# Interface substitutions in a minibinder against the xylanase Z dockerin domain

The starting design is a helical, 76-residue minibinder modelled against the dockerin domain of endo-1,4-beta-xylanase Z from Acetivibrio thermocellus. All structures and effects described here are computed, with nothing measured in a laboratory.

Target sequence: SSTGLGDLNGDGNINSSDLQALKRHLLGISPLTGEALLRADVNRSGKVDSTDYSVLKRYILRIITEFPG

Starting design: MSDEAIEKAFDIMLEIAQKYGAKDVEKGIEKVLSLPKEKREVLKDVAKEEPDKLIKAFSGQEDLKNFVKAVIKELA

A model of the two together, with the target as the first chain:
């Protein structure tokens, strides 16, 4: 039961540490699994890719205020 | 190769790819080639040692992925 899109580590905050975690996942350095992976799909496309990174970055930078999914 | 170098390469590449990658590939490559030496060497090292990791990271955005491939070909 995911409760927070973009909150990859589940600490109740969506910030640069979550963006870093997603970057490392995309690069294959530290793959996300389980709930973290589900929360990374911030546009609800069914897959986690560089589009999610861009959306998450814009959210953290306050360019957008809600995730598109 | 260090994870930090690969992560830095991602940051540099994403910034340029988002600005130029789909719209003006030639200008994007010119921007890569005109980067300060430190940044160019980071991209060059990753392009030679871990190109697939960098390419894979952009798989969801085909035009950015294609730009990344073109840059890797230029630097390697």
């Amino acid at each position: 039961s995911s409760t927070g899109l973009g909150d990859l580590n589940g600490d109740g905050n969506i910030n640069s540490s979550d963006l870093q975690a997603l970057k490392r996942h995309l690069l294959g350095i530290s793959p996300l699994t389980g709930e973290a992976l589900l929360r990374a799909d911030v546009n609800r496309s069914g897959k986690v890719d560089s589009t999610d990174y861009s959306v998450l970055k814009r959210y953290i930078l306050r360019i957008i205020t809600e995730f598109p999914g | 190769m260090s994870d930090e170098a690969i992560e830095k390469a991602f940051d540099i590449m994403l910034e340029i790819a988002q600005k130029y990658g789909a719209k003006d590939v030639e200008k994007g490559i010119e921007k890569v080639l005109s980067l300060p030496k430190e940044k160019r060497e980071v991209l060059k090292d990753v392009a030679k040692e871990e190109p697939d990791k960098l390419i894979k990271a952009f798989s969801g955005q085909e035009d950015l992925k294609n730009f990344v491939k073109a840059v890797i070909k230029e630097l390697a």

Helix 1 of the binder supplies most of the interface. Its Ile6, Phe10 and Leu14 cover a patch formed by target Lys23, Leu27 and Tyr53. Its Asp3 and Glu7 form salt bridges with target Arg24, Asp11 pairs with target Lys23, and Gln18 hydrogen-bonds to target Ser54. Binder Ala57, in helix 4, rests against target Leu26 and Leu27, while Gln61 in the following loop reaches target Ser50 and Thr51. Each mutant is built on and compared with the current lead, initially this design.

## 1. Phe58His

Phe58His leaves predicted binding essentially unchanged. The binder's phenylalanine in helix 4 only grazes target Ser50, and histidine sits more fully against it, but neighboring Ala57 loses contact with target Leu27. The substitution is not kept.

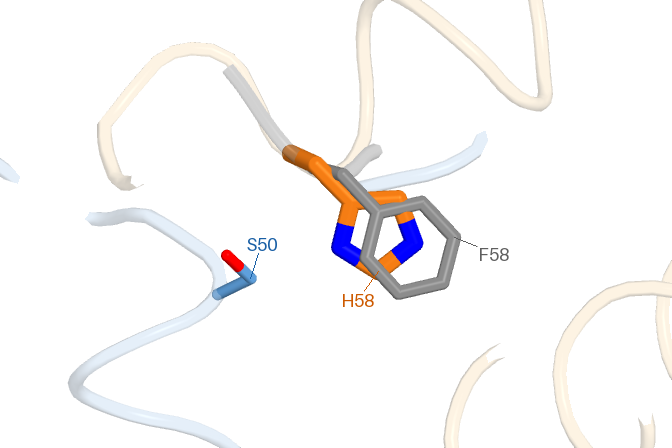
Phe58His beside target Ser50, with the old side chain in gray, the new one in orange and the target in blue. These views use one predicted model apiece and draw its polar contacts as dashes; the text follows the consensus of the predictions, so the two can differ.

## 2. Glu7Gln

Glu7Gln is neutral in the calculation. Glutamine keeps the hydrogen bond to target Gln20 and gives up the salt bridge to Arg24, touching target Leu27 instead. The charge at this helix 1 position therefore appears dispensable. The starting design remains the current lead.

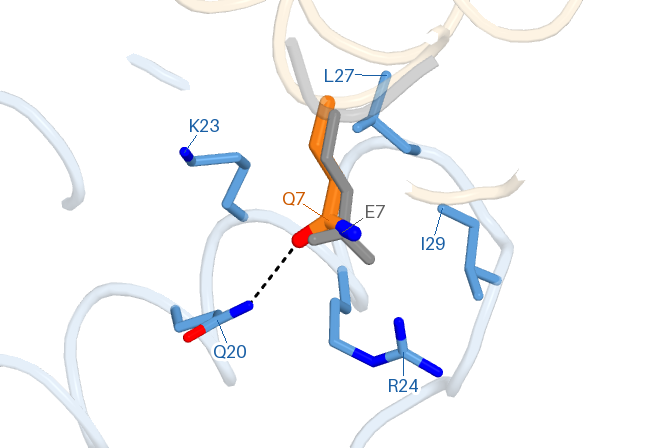
Glu7Gln with target Gln20, Lys23, Arg24, Leu27 and Ile29.

## 3. Ala57Phe

Ala57Phe is predicted to bind far more weakly and is discarded. Beyond the leucines that alanine touches, the ring reaches target Lys23, Ser50 and Tyr53, but binder Gln18 and Gln61 let go of target Ser54 and Thr51, respectively. A bulky group here probably wedges the surfaces out of register despite its added contacts.

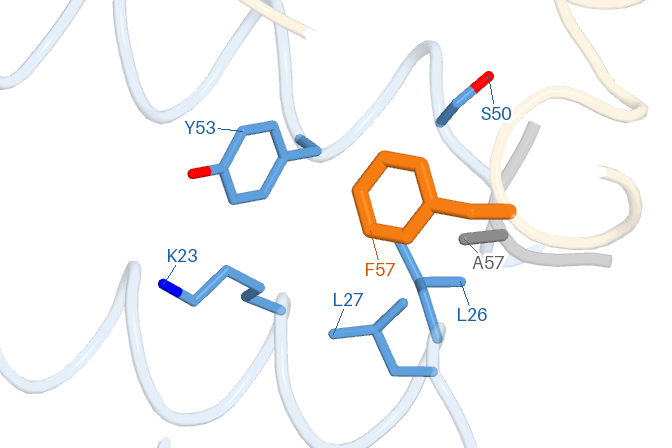
Ala57Phe among target Lys23, Leu26, Leu27, Ser50 and Tyr53.

## 4. Gln18Glu

Gln18Glu is predicted to bind more tightly. Glutamate preserves the hydrogen bond from helix 1 to target Ser54 and adds a salt bridge to target Lys57, while the backbone of binder Gly60 gains hydrogen bonds to target Ser50 and Thr51. The benefit plausibly comes from adding a complementary charge with little change in shape. This mutant becomes the current lead.

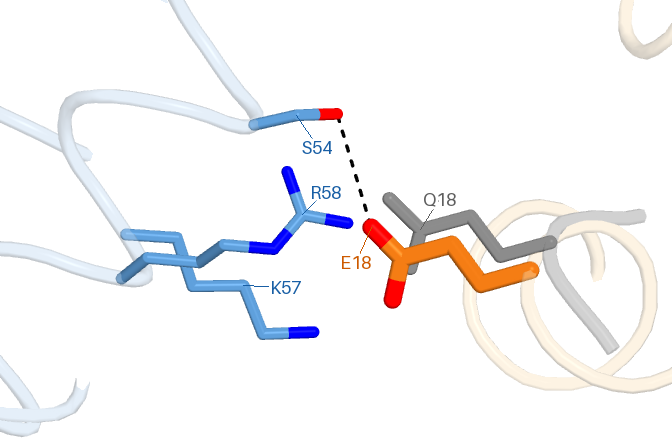
Gln18Glu with target Ser54, Lys57 and Arg58.

## 5. Glu7Trp/Ala57Met/Phe58Ser

Glu7Trp/Ala57Met/Phe58Ser gives a large predicted loss and is dropped. The binder can no longer be placed reliably, so its new contacts cannot be read. Crowding at binder position 57 would agree with Ala57Phe, but any of the substitutions could contribute.

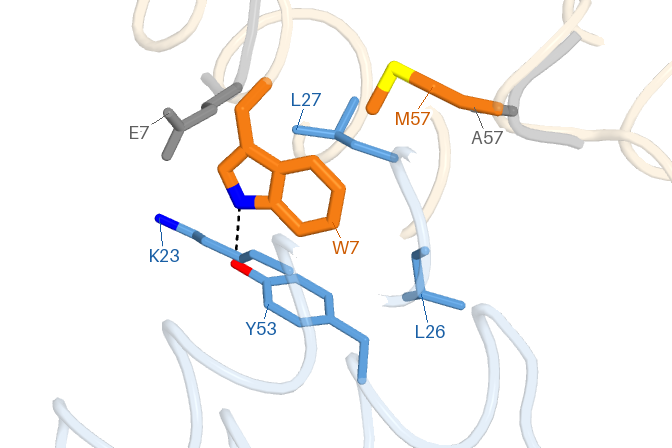
Glu7Trp and Ala57Met near target Lys23, Leu26, Leu27 and Tyr53, with the old binder superimposed on the new pose.

## 6. Gln61Tyr

Gln61Tyr is a poorer predicted binder, so glutamine stays. Tyrosine still lies against target Ser50 and Thr51 and bonds to Ser54, but glutamine's hydrogen bonds to Ser50 disappear, as do those made by binder Gly60 and Glu18. The ring may be too large for the loop to sit as before.

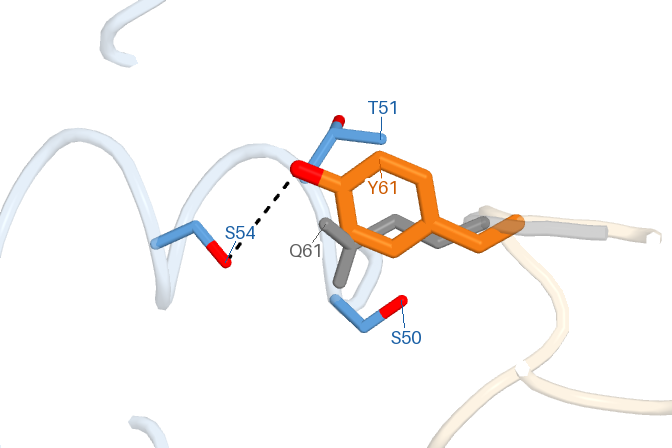
Gln61Tyr beside target Ser50, Thr51 and Ser54.

## 7. Asp3Tyr/Phe10Tyr/Phe58Tyr

The calculation disfavors Asp3Tyr/Phe10Tyr/Phe58Tyr, and the current lead stands. Each tyrosine keeps its predecessor's contacts, but the binder loop rearranges its hydrogen bonds and Glu18 loses its salt bridge to target Lys57. Burying a hydroxyl at binder position 10 might be costly, although this mutant cannot isolate that effect.

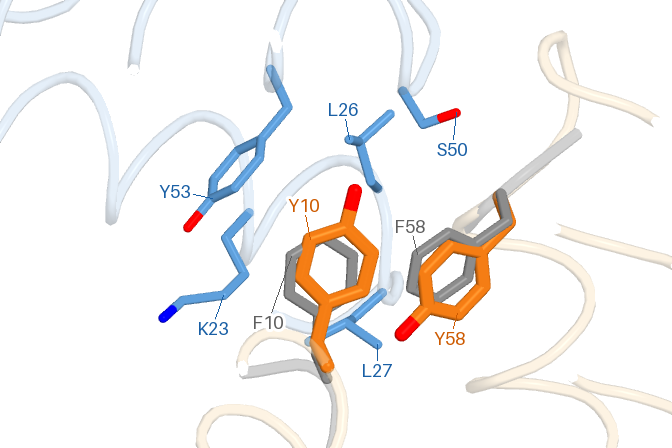
Phe10Tyr and Phe58Tyr with target Lys23, Leu26, Leu27, Ser50 and Tyr53.

## 8. Gln61Thr

Gln61Thr makes no appreciable difference to predicted binding and is not adopted. Threonine gives up the hydrogen bonds to target Ser50 and Ser54 and only brushes Thr51, while the backbone of binder Gly60 switches to target Lys47. The loop seems able to compensate for a smaller side chain.

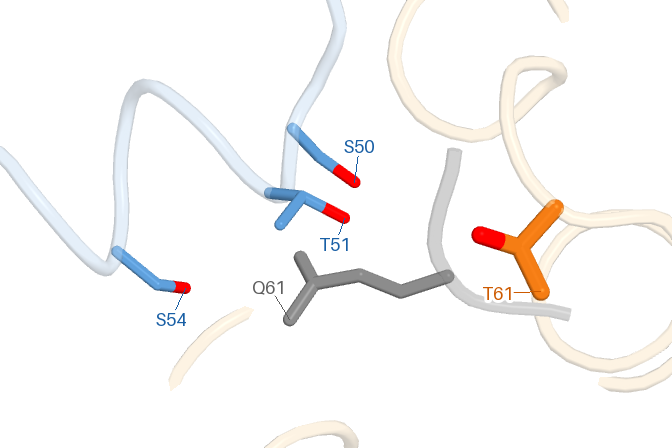
Gln61Thr near target Ser50, Thr51 and Ser54.

## 9. Phe10Val/Leu14Gln/Gln61Arg

Phe10Val/Leu14Gln/Gln61Arg is predicted to destabilize the complex severely and is set aside. Its placement on the target is too uncertain to interpret. Valine would cover less of target Lys23, Leu27 and Tyr53 than phenylalanine does, and arginine brings positive charge toward a basic surface, but both explanations are conjecture.

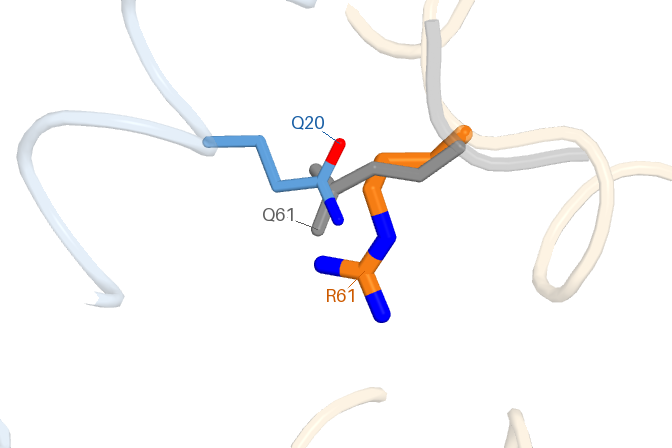
Gln61Arg and target Gln20, with the old binder overlaid on the new pose.

## 10. Asp3Gln/Ile6Phe/Phe58Ser

Asp3Gln/Ile6Phe/Phe58Ser is a much poorer predicted binder and is rejected. The original residues meet target Ile29, Leu27 and Ser50, respectively, whereas the mutant finds no dependable binding geometry. Phe58Ser also appears in mutant 5, which makes it a suspect without establishing it as the cause.

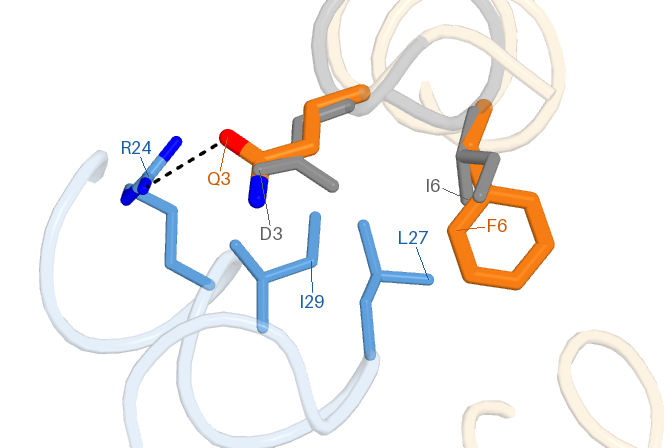
Asp3Gln and Ile6Phe with target Arg24, Leu27 and Ile29.

## 11. Asp3Glu

With Asp3Glu, predicted binding stays about level. In the current lead, Asp3 touches only target Ile29, and the longer glutamate adds a salt bridge to target Arg24. An ion pair at the rim of an interface may gain little because water competes for both charges. Aspartate is retained.

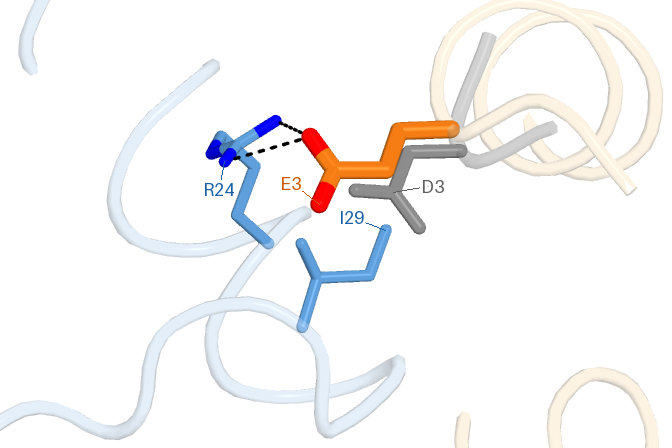
Asp3Glu beside target Arg24 and Ile29.

## 12. Gly60Ser

Gly60Ser is strongly disfavored by the calculation, and glycine stays. Its backbone hydrogen bonds to target Ser50 and Thr51 give way to no lasting contact, and binder Gln61 also loses its bonds to Ser50. Because mutant 8 sheds these bonds without penalty, a likelier cause is that the loop needs a backbone conformation that glycine adopts more easily than serine.

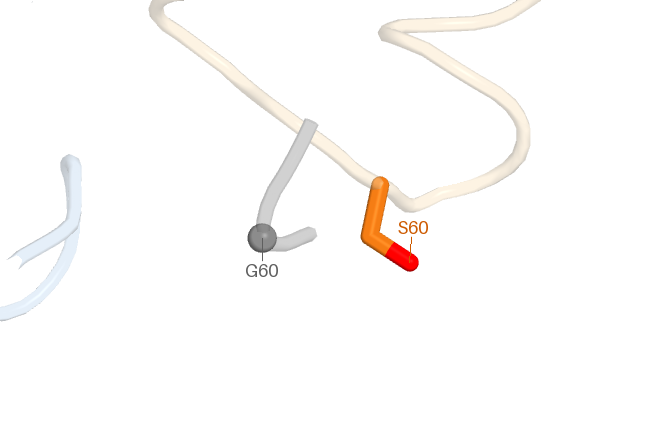
Gly60Ser, with the old binder superimposed on the new pose and no target residue near enough to draw.

## 13. Glu7Tyr

Glu7Tyr yields a slight predicted gain and becomes the current lead. Tyrosine trades the polar bonds to target Gln20 and Arg24 for packing across Lys23, Arg24, Leu27 and Ile29. Binder Lys53 and Lys56 also come to rest on target Ile29 and Gly28. The broader packing may just outweigh the polar losses, which include the salt bridge from binder Glu18.

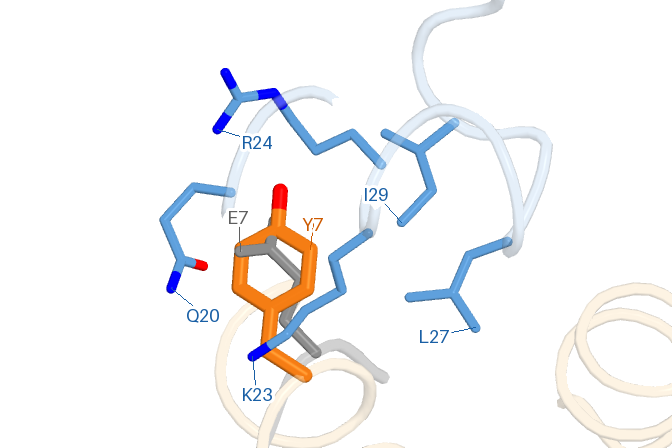
Glu7Tyr among target Gln20, Lys23, Arg24, Leu27 and Ile29.

## 14. Tyr7Glu/Leu14Asn/Val71Ala

Tyr7Glu/Leu14Asn/Val71Ala is predicted to stabilize the complex and is carried forward. Binder Glu7 recovers its bonds to target Gln20 and Arg24, and Glu18 again pairs with target Lys57. Asn14 lies against target Tyr53 as leucine did, while binder position 71, in helix 5, makes no persistent target contact before or after.

Since the reversion merely undoes a slight gain, the improvement probably arises from Leu14Asn, Val71Ala or both. Their contacts do not reveal why.

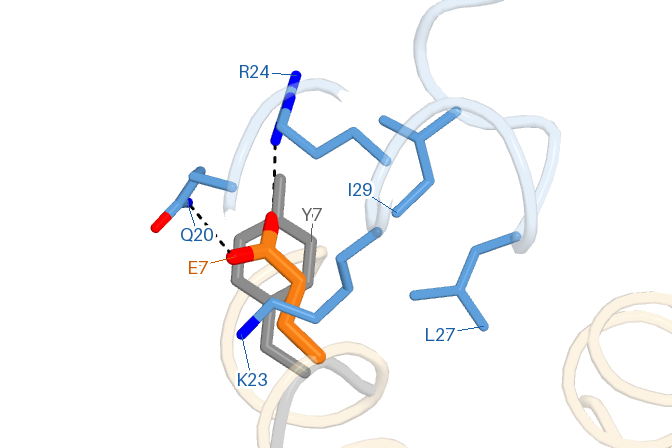
Tyr7Glu with target Gln20, Lys23, Arg24, Leu27 and Ile29.

## 15. Ile6Leu

Ile6Leu is predicted to bind slightly more weakly and is not kept. Leucine maintains contact with target Leu27 and also reaches Ile29, but binder Phe10 slips off target Leu26 and the loop contacts shift. The altered branching may nudge helix 1 out of its preferred position.

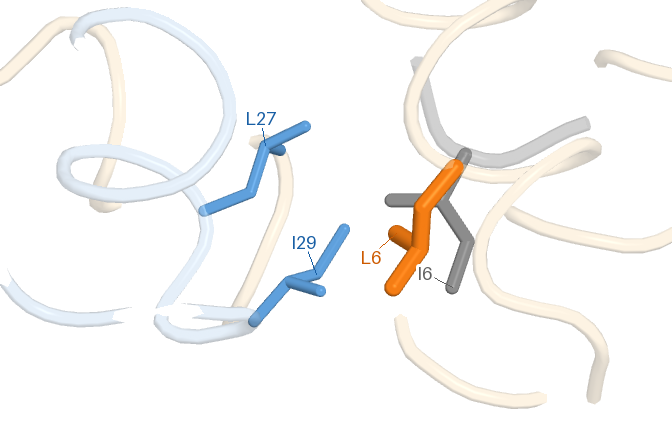
Ile6Leu beside target Leu27 and Ile29.

## The resulting design and the target's preferences

Mutant 14 is the best design overall. It differs from the start by Leu14Asn/Gln18Glu/Val71Ala and is predicted to bind far more tightly, with a confidently modelled interface.

Final sequence: MSDEAIEKAFDIMNEIAEKYGAKDVEKGIEKVLSLPKEKREVLKDVAKEEPDKLIKAFSGQEDLKNFVKAAIKELA

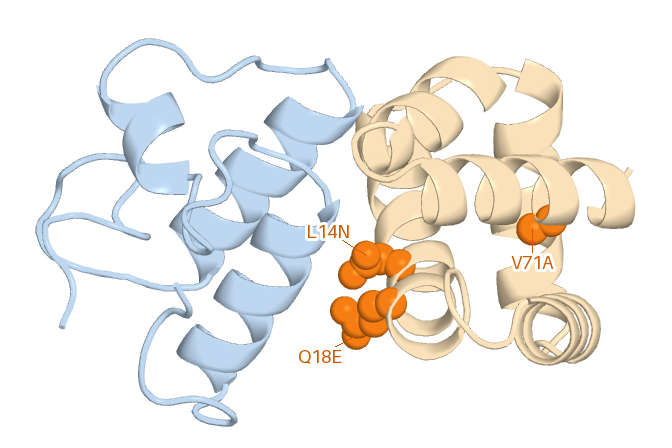
The whole final complex, with the target in pale blue, the binder in pale orange and the side chains that differ from the start as orange spheres.

The predictions favor a closely fitted hydrophobic center, with binder Ile6, Phe10 and a small Ala57 covering target Leu26, Leu27 and Tyr53. Around it, acidic binder residues meet basic target residues: Glu7 with Arg24, Asp11 with Lys23 and Glu18 with Lys57. Glutamate at position 18 has the clearest support, whereas position 7 also accepts glutamine or tyrosine. Asparagine is accommodated at position 14, at least alongside Ala71.

In the binder loop, the calculation favors glycine at position 60 and glutamine or threonine over tyrosine at 61. It argues most clearly against a bulky ring at 57 and serine at 60. Combinations that replace Phe10 or put serine at 58 are also disfavored, although the individual effects of those substitutions remain unresolved.